The target was purine nucleoside phosphorylase from Gammaproteobacteria.

Target sequence: MSDAINLRPTLLVPDWPAPANVRAFVTTRESGPSQGEFAAFNTAAHVGDNPDHVALCRRLLQKEIGDERPLLWLNQTHGARVQQIYQPDVADADAALATSNEYACVVLTADCLPVMFCNRAGTQVAVAHAGWRGLAGGVLEATIAAMNTDPDDILVVRARYFKCPV

Starting minibinder: MEEFPFRLNLGGYIIDLSNLPDEKADRYIRKLIKIGKKKLKEGKEPTPEDVKKELPDFSNVEIKKKSKKKPYSFVIYKD

A model of the two together, with the target as the first chain:
């Protein structure tokens, strides 16, 4: 019988001129198994939600991008570290960069600034979680520096309204 | 289409920039970065008063005491 495993999370995509091979989105709180104050889609493990629902939401998100491309989950510490290598365990960082199609970059935020990056060639993608401490500590600058590309070739989007100066 | 909240946590307060035009929000973020860098050097948390001193039209920006929020997942990958 159909159940929570067949849910498809609702995704919103940024309006930016990224190359067609670059895929970016943000989850909403709809179309998932989460209950009560976390209804209906919550991937955050440290907010007091039912861990079985969190695990299922993370699995549903993984299905959306394909099992061959694991999500790189971060333990966000409000720092400026950029994770640049996939690992199966959670990594201590506030940004991630991928230069291959072997994993997807993820950050979680509700009240901090999320920033997405790619280059015009579509060979590099990144995402950063930037609260005031991360902004002051240079997480956006560190993410740009980790990208091996001409600054004029970097595209930036934040919740539609923030473009990082280069 | 839907827009996501454009917010920044500042010393336990949320500065909500969601209702500002892009260019104004960008100017505010740049000034908040400068305030943050100064406070980081001093080993202090920035406060709403620090923001009020540096932003000429601060009254147009909603500041709320932090409340519990459910985070969103921001995902990016390439083929």
């Amino acid at each position: 019988m159909s159940d929570a495993i067949n849910l498809r999370p609702t995704l919103l995509v940024p309006d930016w001129p990224a190359p067609a091979n670059v895929r970016a989105f943000v989850t909403t709180r709809e179309s998932g198994p989460s209950q009560g104050e976390f209804a209906a889609f919550n991937t955050a493990a440290h907010v007091g939600d039912n861990p079985d629902h969190v695990a299922l939401c993370r699995r549903l998100l993984q299905k959306e991008i394909g099992d061959e491309r694991p999500l790189l989950w971060l333990n966000q510490t409000h720092g400026a570290r950029v994770q640049q290598i996939y690992q199966p365990d959670v990594a201590d960082a506030d940004a991630a960069l991928a230069t291959s199609n072997e994993y997807a970059c993820v950050v979680l935020t509700a009240d901090c600034l999320p920033v997405m990056f790619c280059n015009r060639a579509g060979t590099q993608v990144a995402v950063a979680h930037a609260g005031w401490r991360g902004l002051a500590g240079g997480v956006l600058e560190a993410t740009i520096a980790a990208m091996n590309t001409d600054p004029d070739d970097i595209l930036v989007v934040r919740a539609r309204y923030f473009k990082c100066p280069v | 289409m839907e827009e996501f909240p454009f917010r920044l946590n500042l010393g336990g307060y949320i500065i909500d920039l969601s209702n500002l035009p892009d260019e104004k929000a960008d100017r505010y973020i740049r000034k908040l970065i400068k305030i943050g860098k100064k406070k980081l050097k001093e080993g202090k948390e920035p406060t709403p008063e620090d923001v009020k001193k540096e932003l000429p039209d601060f009254s147009n920006v909603e500041i709320k005491k932090k409340s519990k929020k459910k985070p969103y997942s921001f995902v990016i990958y390439k083929d």

All structures and binding changes described here were predicted by a computational model, not measured.

## Mutant 1: G11D/I29E/V75I

In the starting binder, the first reference, G11 grazed target W132, helical I29 had no steady partner, and strand residue V75 lay against target F25, L71 and V106. Together, the mutations were predicted to destabilize the complex. I75 added target L61, while E29 brushed target L113, so an acid near a hydrophobic surface may have outweighed the extra packing.

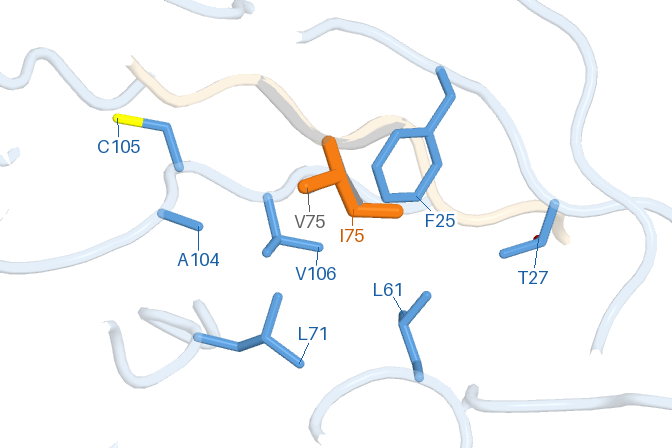
V75I near target F25, L61 and V106, with the old side chain gray, the new one orange and target residues blue. Only one of the repeated predictions is pictured each time, with dashes for its possible hydrogen bonds; the discussion ignores those that don't recur across predictions.

## Mutant 2: K68R/Y72S

Loop residue K68 skimmed target E37, and strand residue Y72 covered target V26, T28 and R29. Predicted binding was essentially unchanged, so the reference stayed. R68 formed a salt bridge with target E37, and S72 kept the backbone hydrogen bond to target T109. Either the ring mattered little or the new bridge compensated.

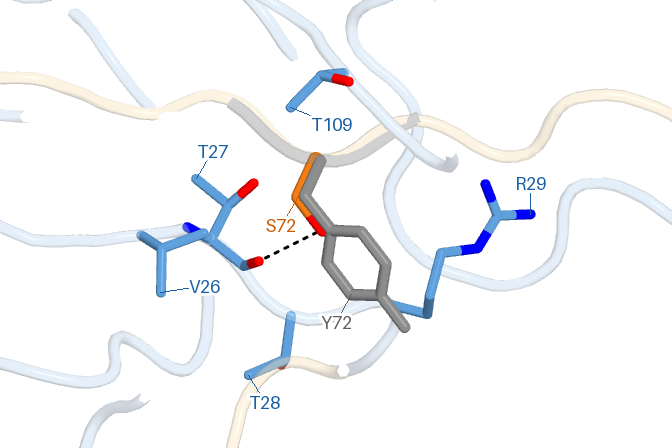
Y72S beside target T27, R29 and T109.

## Mutant 3: F6V/D22L/I76F

Binder F6 touched target L113 and R158, D22 met target Y161, and I76 filled a pocket including target W16, V22, A24 and V127. This mutant was expected to be a weaker binder. V6 exchanged its partners for target R160, and F76 reached target M116 and F117 but lost V127. The ring may have crowded the pocket.

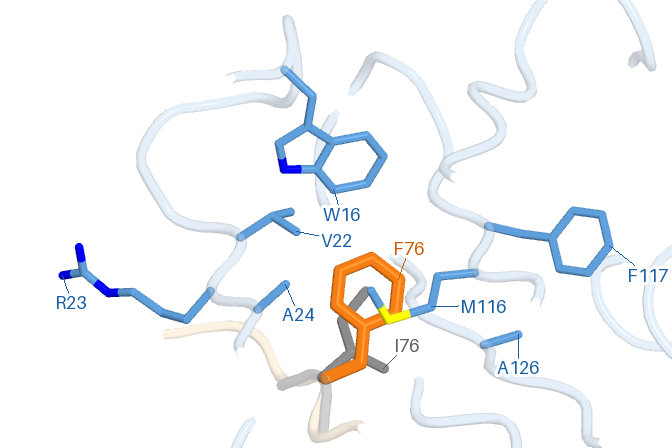
I76F among target W16, V22, M116 and F117.

## Mutant 4: L8I/P71Y

L8, on the binder's first strand, contacted target G131 and L135, while loop residue P71 sat against target A44, V47, L108 and T109. The pair was predicted to stabilize the complex and became the reference. Y71 kept proline's partners and hydrogen-bonded to target H46 and, through its backbone, R29. Since I8 made little contact, tyrosine's fuller fit probably supplied the gain.

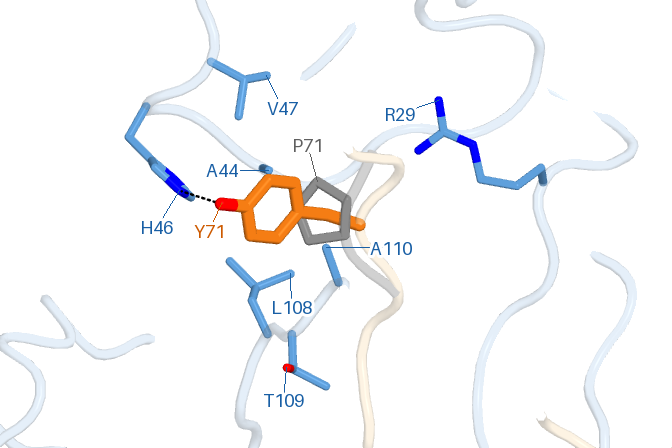
P71Y with target R29, A44, H46 and L108.

## Mutant 5: L40K/K70Q

Helical L40 rested on target W132, and loop residue K70 on target R29. A much weaker binder was predicted. Q70 still met R29, but K40 left the tryptophan, and binder I29 and L32 lost target L135 and W132, respectively. The new charge likely disrupted the helix's hydrophobic seating.

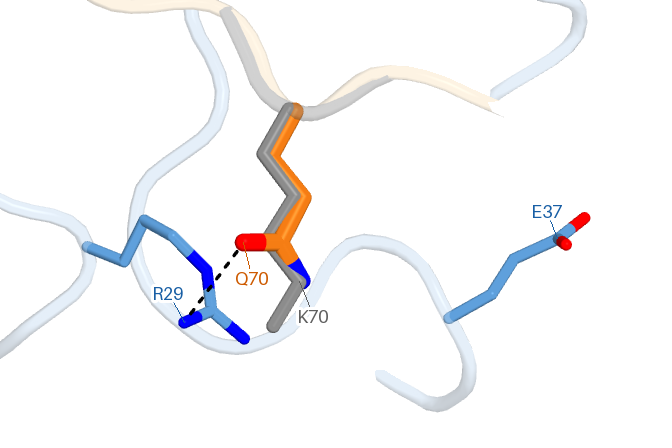
K70Q near target R29 and E37.

## Mutant 6: L40K/Y71P

Binder L40 leaned on target W132, and Y71 hydrogen-bonded to target H46 and R29. Replacing both was predicted to destabilize the complex severely. K40 again abandoned W132, and proline made neither of tyrosine's hydrogen bonds. Both losses plausibly contributed.

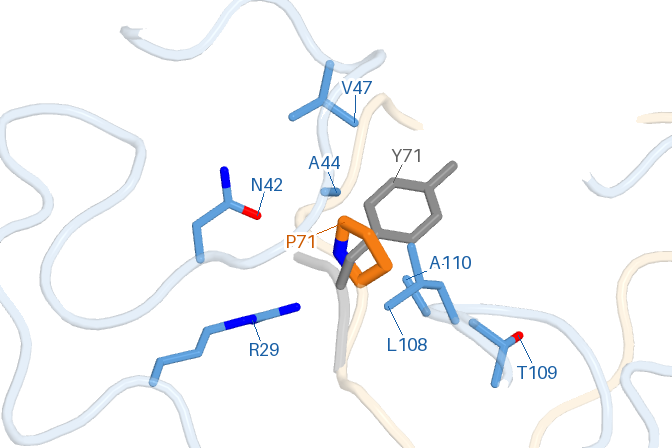
Y71P against target A44, L108 and T109.

## Mutant 7: E2V/E45L

These two loop glutamates touched target L12 and W132, respectively. The mutant was expected to bind more weakly. V2 scarcely reached L12, while L45 stayed on W132. Glutamate may suit position 45 because target R133, its salt-bridge partner in the starting design, lies nearby.

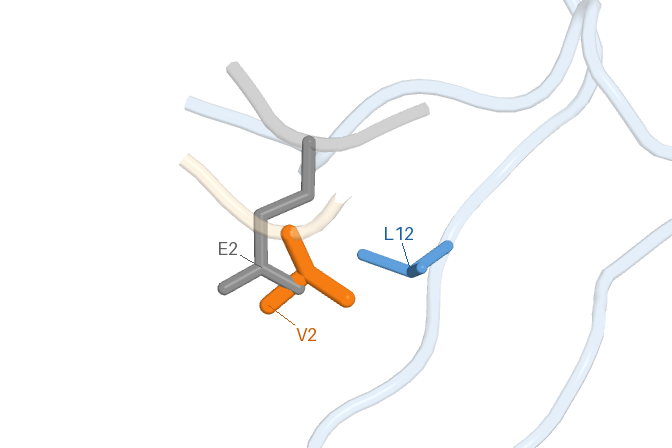
E2V beside target L12.

## Mutant 8: F4E/R7P

Loop residue F4 lay on target A159, and strand residue R7 grazed target D111, C112 and L113. The prediction was a less stable complex. E4 made little contact, P7 met D111, and binder L10 lost target W132. Glutamate probably sacrificed hydrophobic packing, and proline may have distorted the strand.

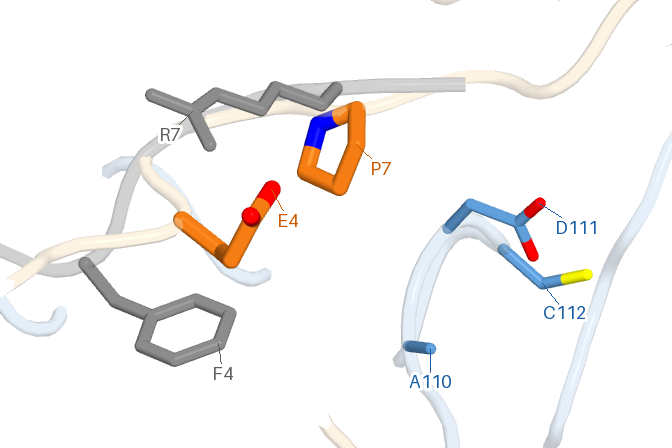
F4E/R7P near target A110, D111 and C112, with the old binder overlaid on the new pose.

## Mutant 9: F4T/L17A

Binder F4 contacted target A159, and the backbone of L17 hydrogen-bonded to target R160. Expected binding stayed about level, and neither mutation was kept. A17 lost its bond, but T4 met target V26 and F162 and bonded to the R160 backbone. Position 4 apparently did not require a ring.

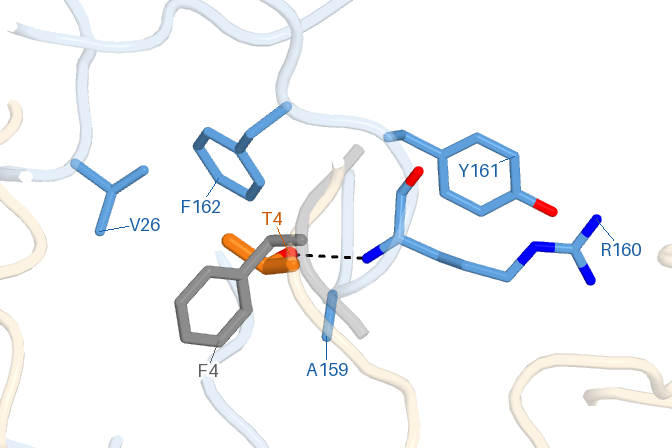
F4T with target V26, R160 and F162.

## Mutant 10: F4E/F6Y/L17K

F4 and L17 engaged target A159 and R160, respectively, and F6 lay against target L113, R158 and R160. This combination was predicted to destabilize the complex greatly. E4 had no steady partner, Y6 lost L113 and R158, and K17 lost the backbone bond. Several binder helix contacts with target W132 and L135 also vanished, suggesting a wider loosening.

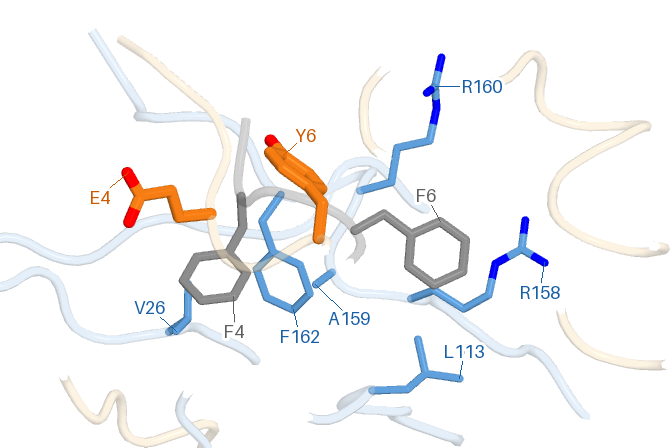
F4E/F6Y near target L113, R158, A159 and R160.

## Mutant 11: K66R/K70R

In the loop before the binder's terminal strand, K66 brushed target D111 and K70 touched target R29. Predicted stability hardly moved, leaving the reference in place. R66 gained a salt bridge to D111 as binder K69 lost its own, probably an even trade. R70 sat close to the like-charged R29.

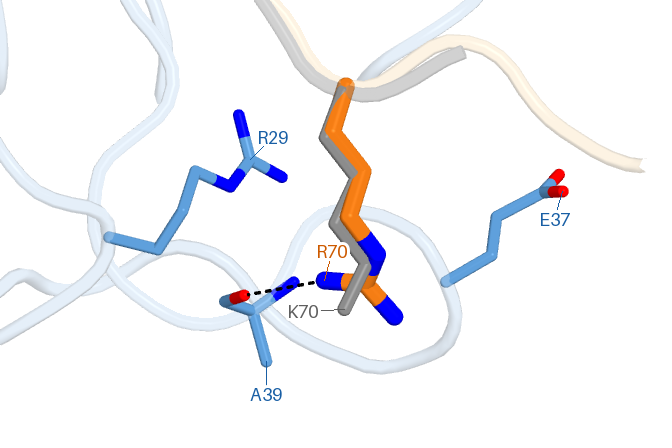
K70R beside target R29, E37 and A39.

## Mutant 12: Y72V/I76F

Binder Y72 covered target T28 and R29, and I76 occupied the pocket at target W16. A weaker binder was expected. V72 preserved the backbone pairing, while F76 again reached target F117 and lost V127. Because serine had been tolerated at 72, an oversized F76 was the likelier cause.

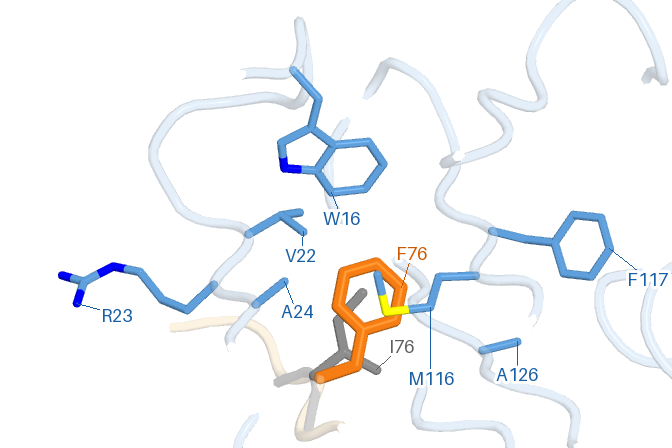
I76F among target W16, A24, F117 and A126.

## Mutant 13: E45F/Y72Q/I76V

E45 rested on target W132, Y72 on target T28 and R29, and I76 in its hydrophobic pocket. The mutations were predicted to destabilize the complex sharply. F45 kept W132 and Q72 kept its backbone pairing, but V76 lost target W16, V22 and V127. An underfilled pocket may explain part of the drop.

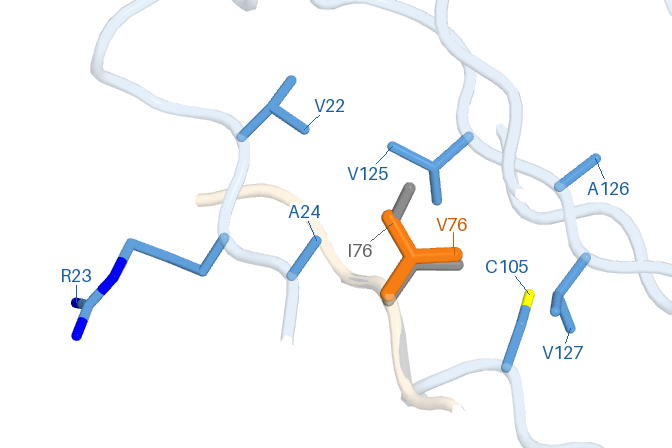
I76V with target V22, A24, V125 and V127.

## Mutant 14: E3K/E45P

Binder E3 only skimmed target R160 and F162, while E45 contacted target W132. The mutant was expected to be a weaker binder. Both positions kept their partners, so local contacts explained little. Removing acids near target arginines may have hurt, as may the helix contacts lost by binder I29 and L32.

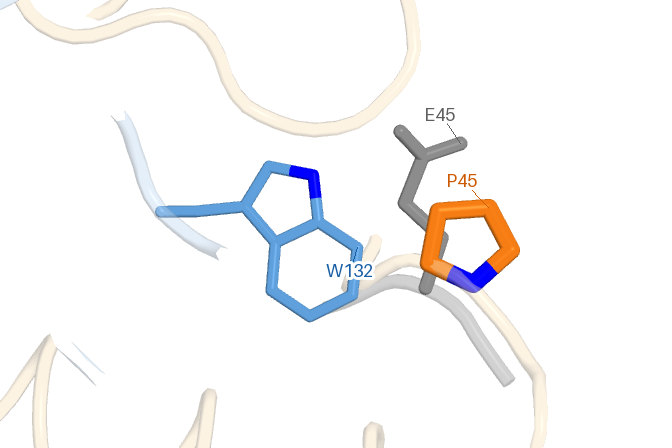
E45P against target W132.

## Mutant 15: F6M/K69N

Strand residue F6 touched target L113, R158 and R160, and loop residue K69 formed a salt bridge with target D111. A stronger binder was predicted, and it became the reference. M6 lay along target R158, A159 and R160, while N69 kept target A110 but gave up the bridge. Flexible methionine may have fitted this stretch better than a ring or short valine, though neither mutation was tested alone.

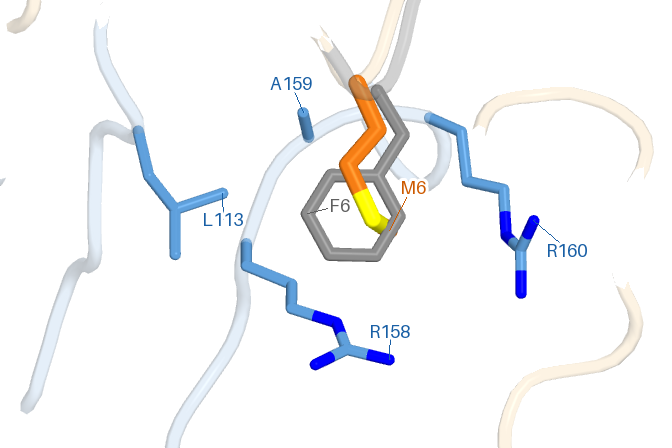
F6M beside target L113, R158, A159 and R160.

## Mutant 16: F4L/N9D/D50E

F4 now touched target V26 and paired with the R160 backbone, N9 hydrogen-bonded to target D111, and helical D50 had no steady target contact. The trio was predicted to stabilize the complex and was carried forward. L4 nestled among target L12, V26 and F162, and D9 made backbone bonds to target D111 and W132. With E50 still unengaged, better packing and strand pairing seemed the likely reasons.

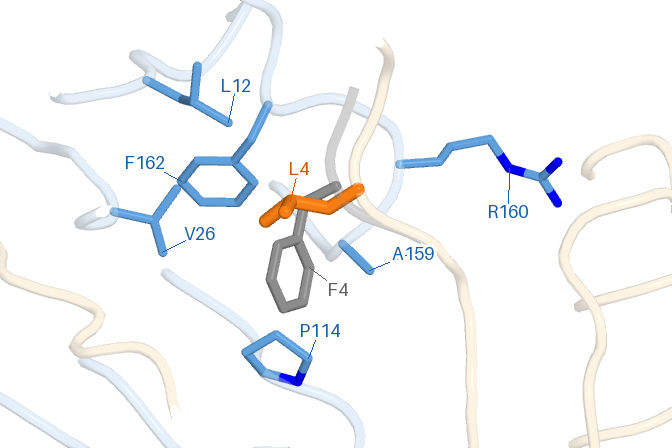
F4L among target L12, V26 and F162.

## Mutant 17: I14V/K65P/V75P

Of these binder strand residues, I14 touched target D111, K65 had no steady partner, and V75 met target F25, L61, L71 and V106. Binding was expected to weaken. V14 kept D111, and P75 retained a backbone bond to F25 but lost L71. Proline lacks an amide hydrogen and restricts the backbone, so either proline could have strained its strand.

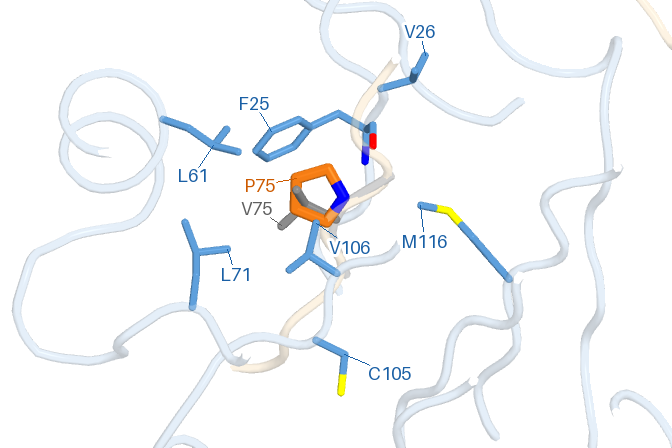
V75P near target F25, L61, L71 and V106.

## What the target wants

The best design was mutant 16, carrying F4L/F6M/L8I/N9D/D50E/K69N/P71Y. It was expected to be a far stronger binder than the start, and its interface was predicted with confidence.

Final sequence: MEELPMRIDLGGYIIDLSNLPDEKADRYIRKLIKIGKKKLKEGKEPTPEEVKKELPDFSNVEIKKKSKNKYYSFVIYKD

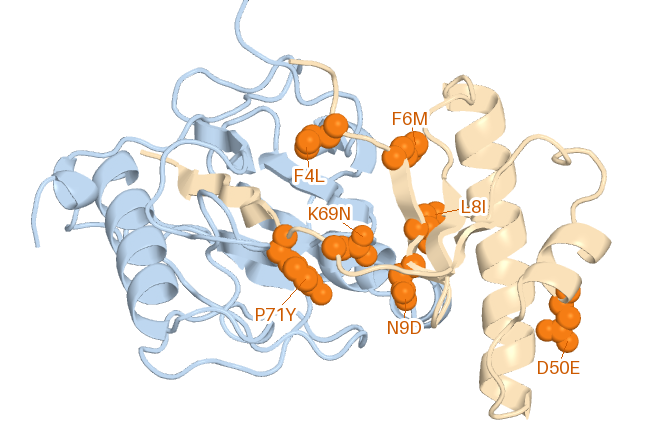
The final complex, with the target pale blue, the binder pale orange and the mutated side chains as orange spheres.

The predictions favored a binder strand at 72–77 that paired its backbone with target R23–T27 on one side and C105–T109 on the other. F74, V75 and I76 supplied hydrophobic packing, with isoleucine apparently the best size tried at 76. Just before that strand, tyrosine at 71 combined packing with a hydrogen bond to target H46.

Elsewhere, the favored binder had leucine at 4 against target L12, V26 and F162, flexible methionine at 6 along target R158–R160, and aspartate at 9 with its backbone bonded to target D111 and W132. It kept hydrophobic L40 on target W132 and acidic E45 beside target R133.

The predictions disfavored mutants with charge at 4, 29 or 40, proline within strands, a larger or smaller residue at 76, or a replacement for E45. An added salt bridge brought no clear predicted gain at 66 or 68. Because mutations always came in groups, each single-position preference remains an inference.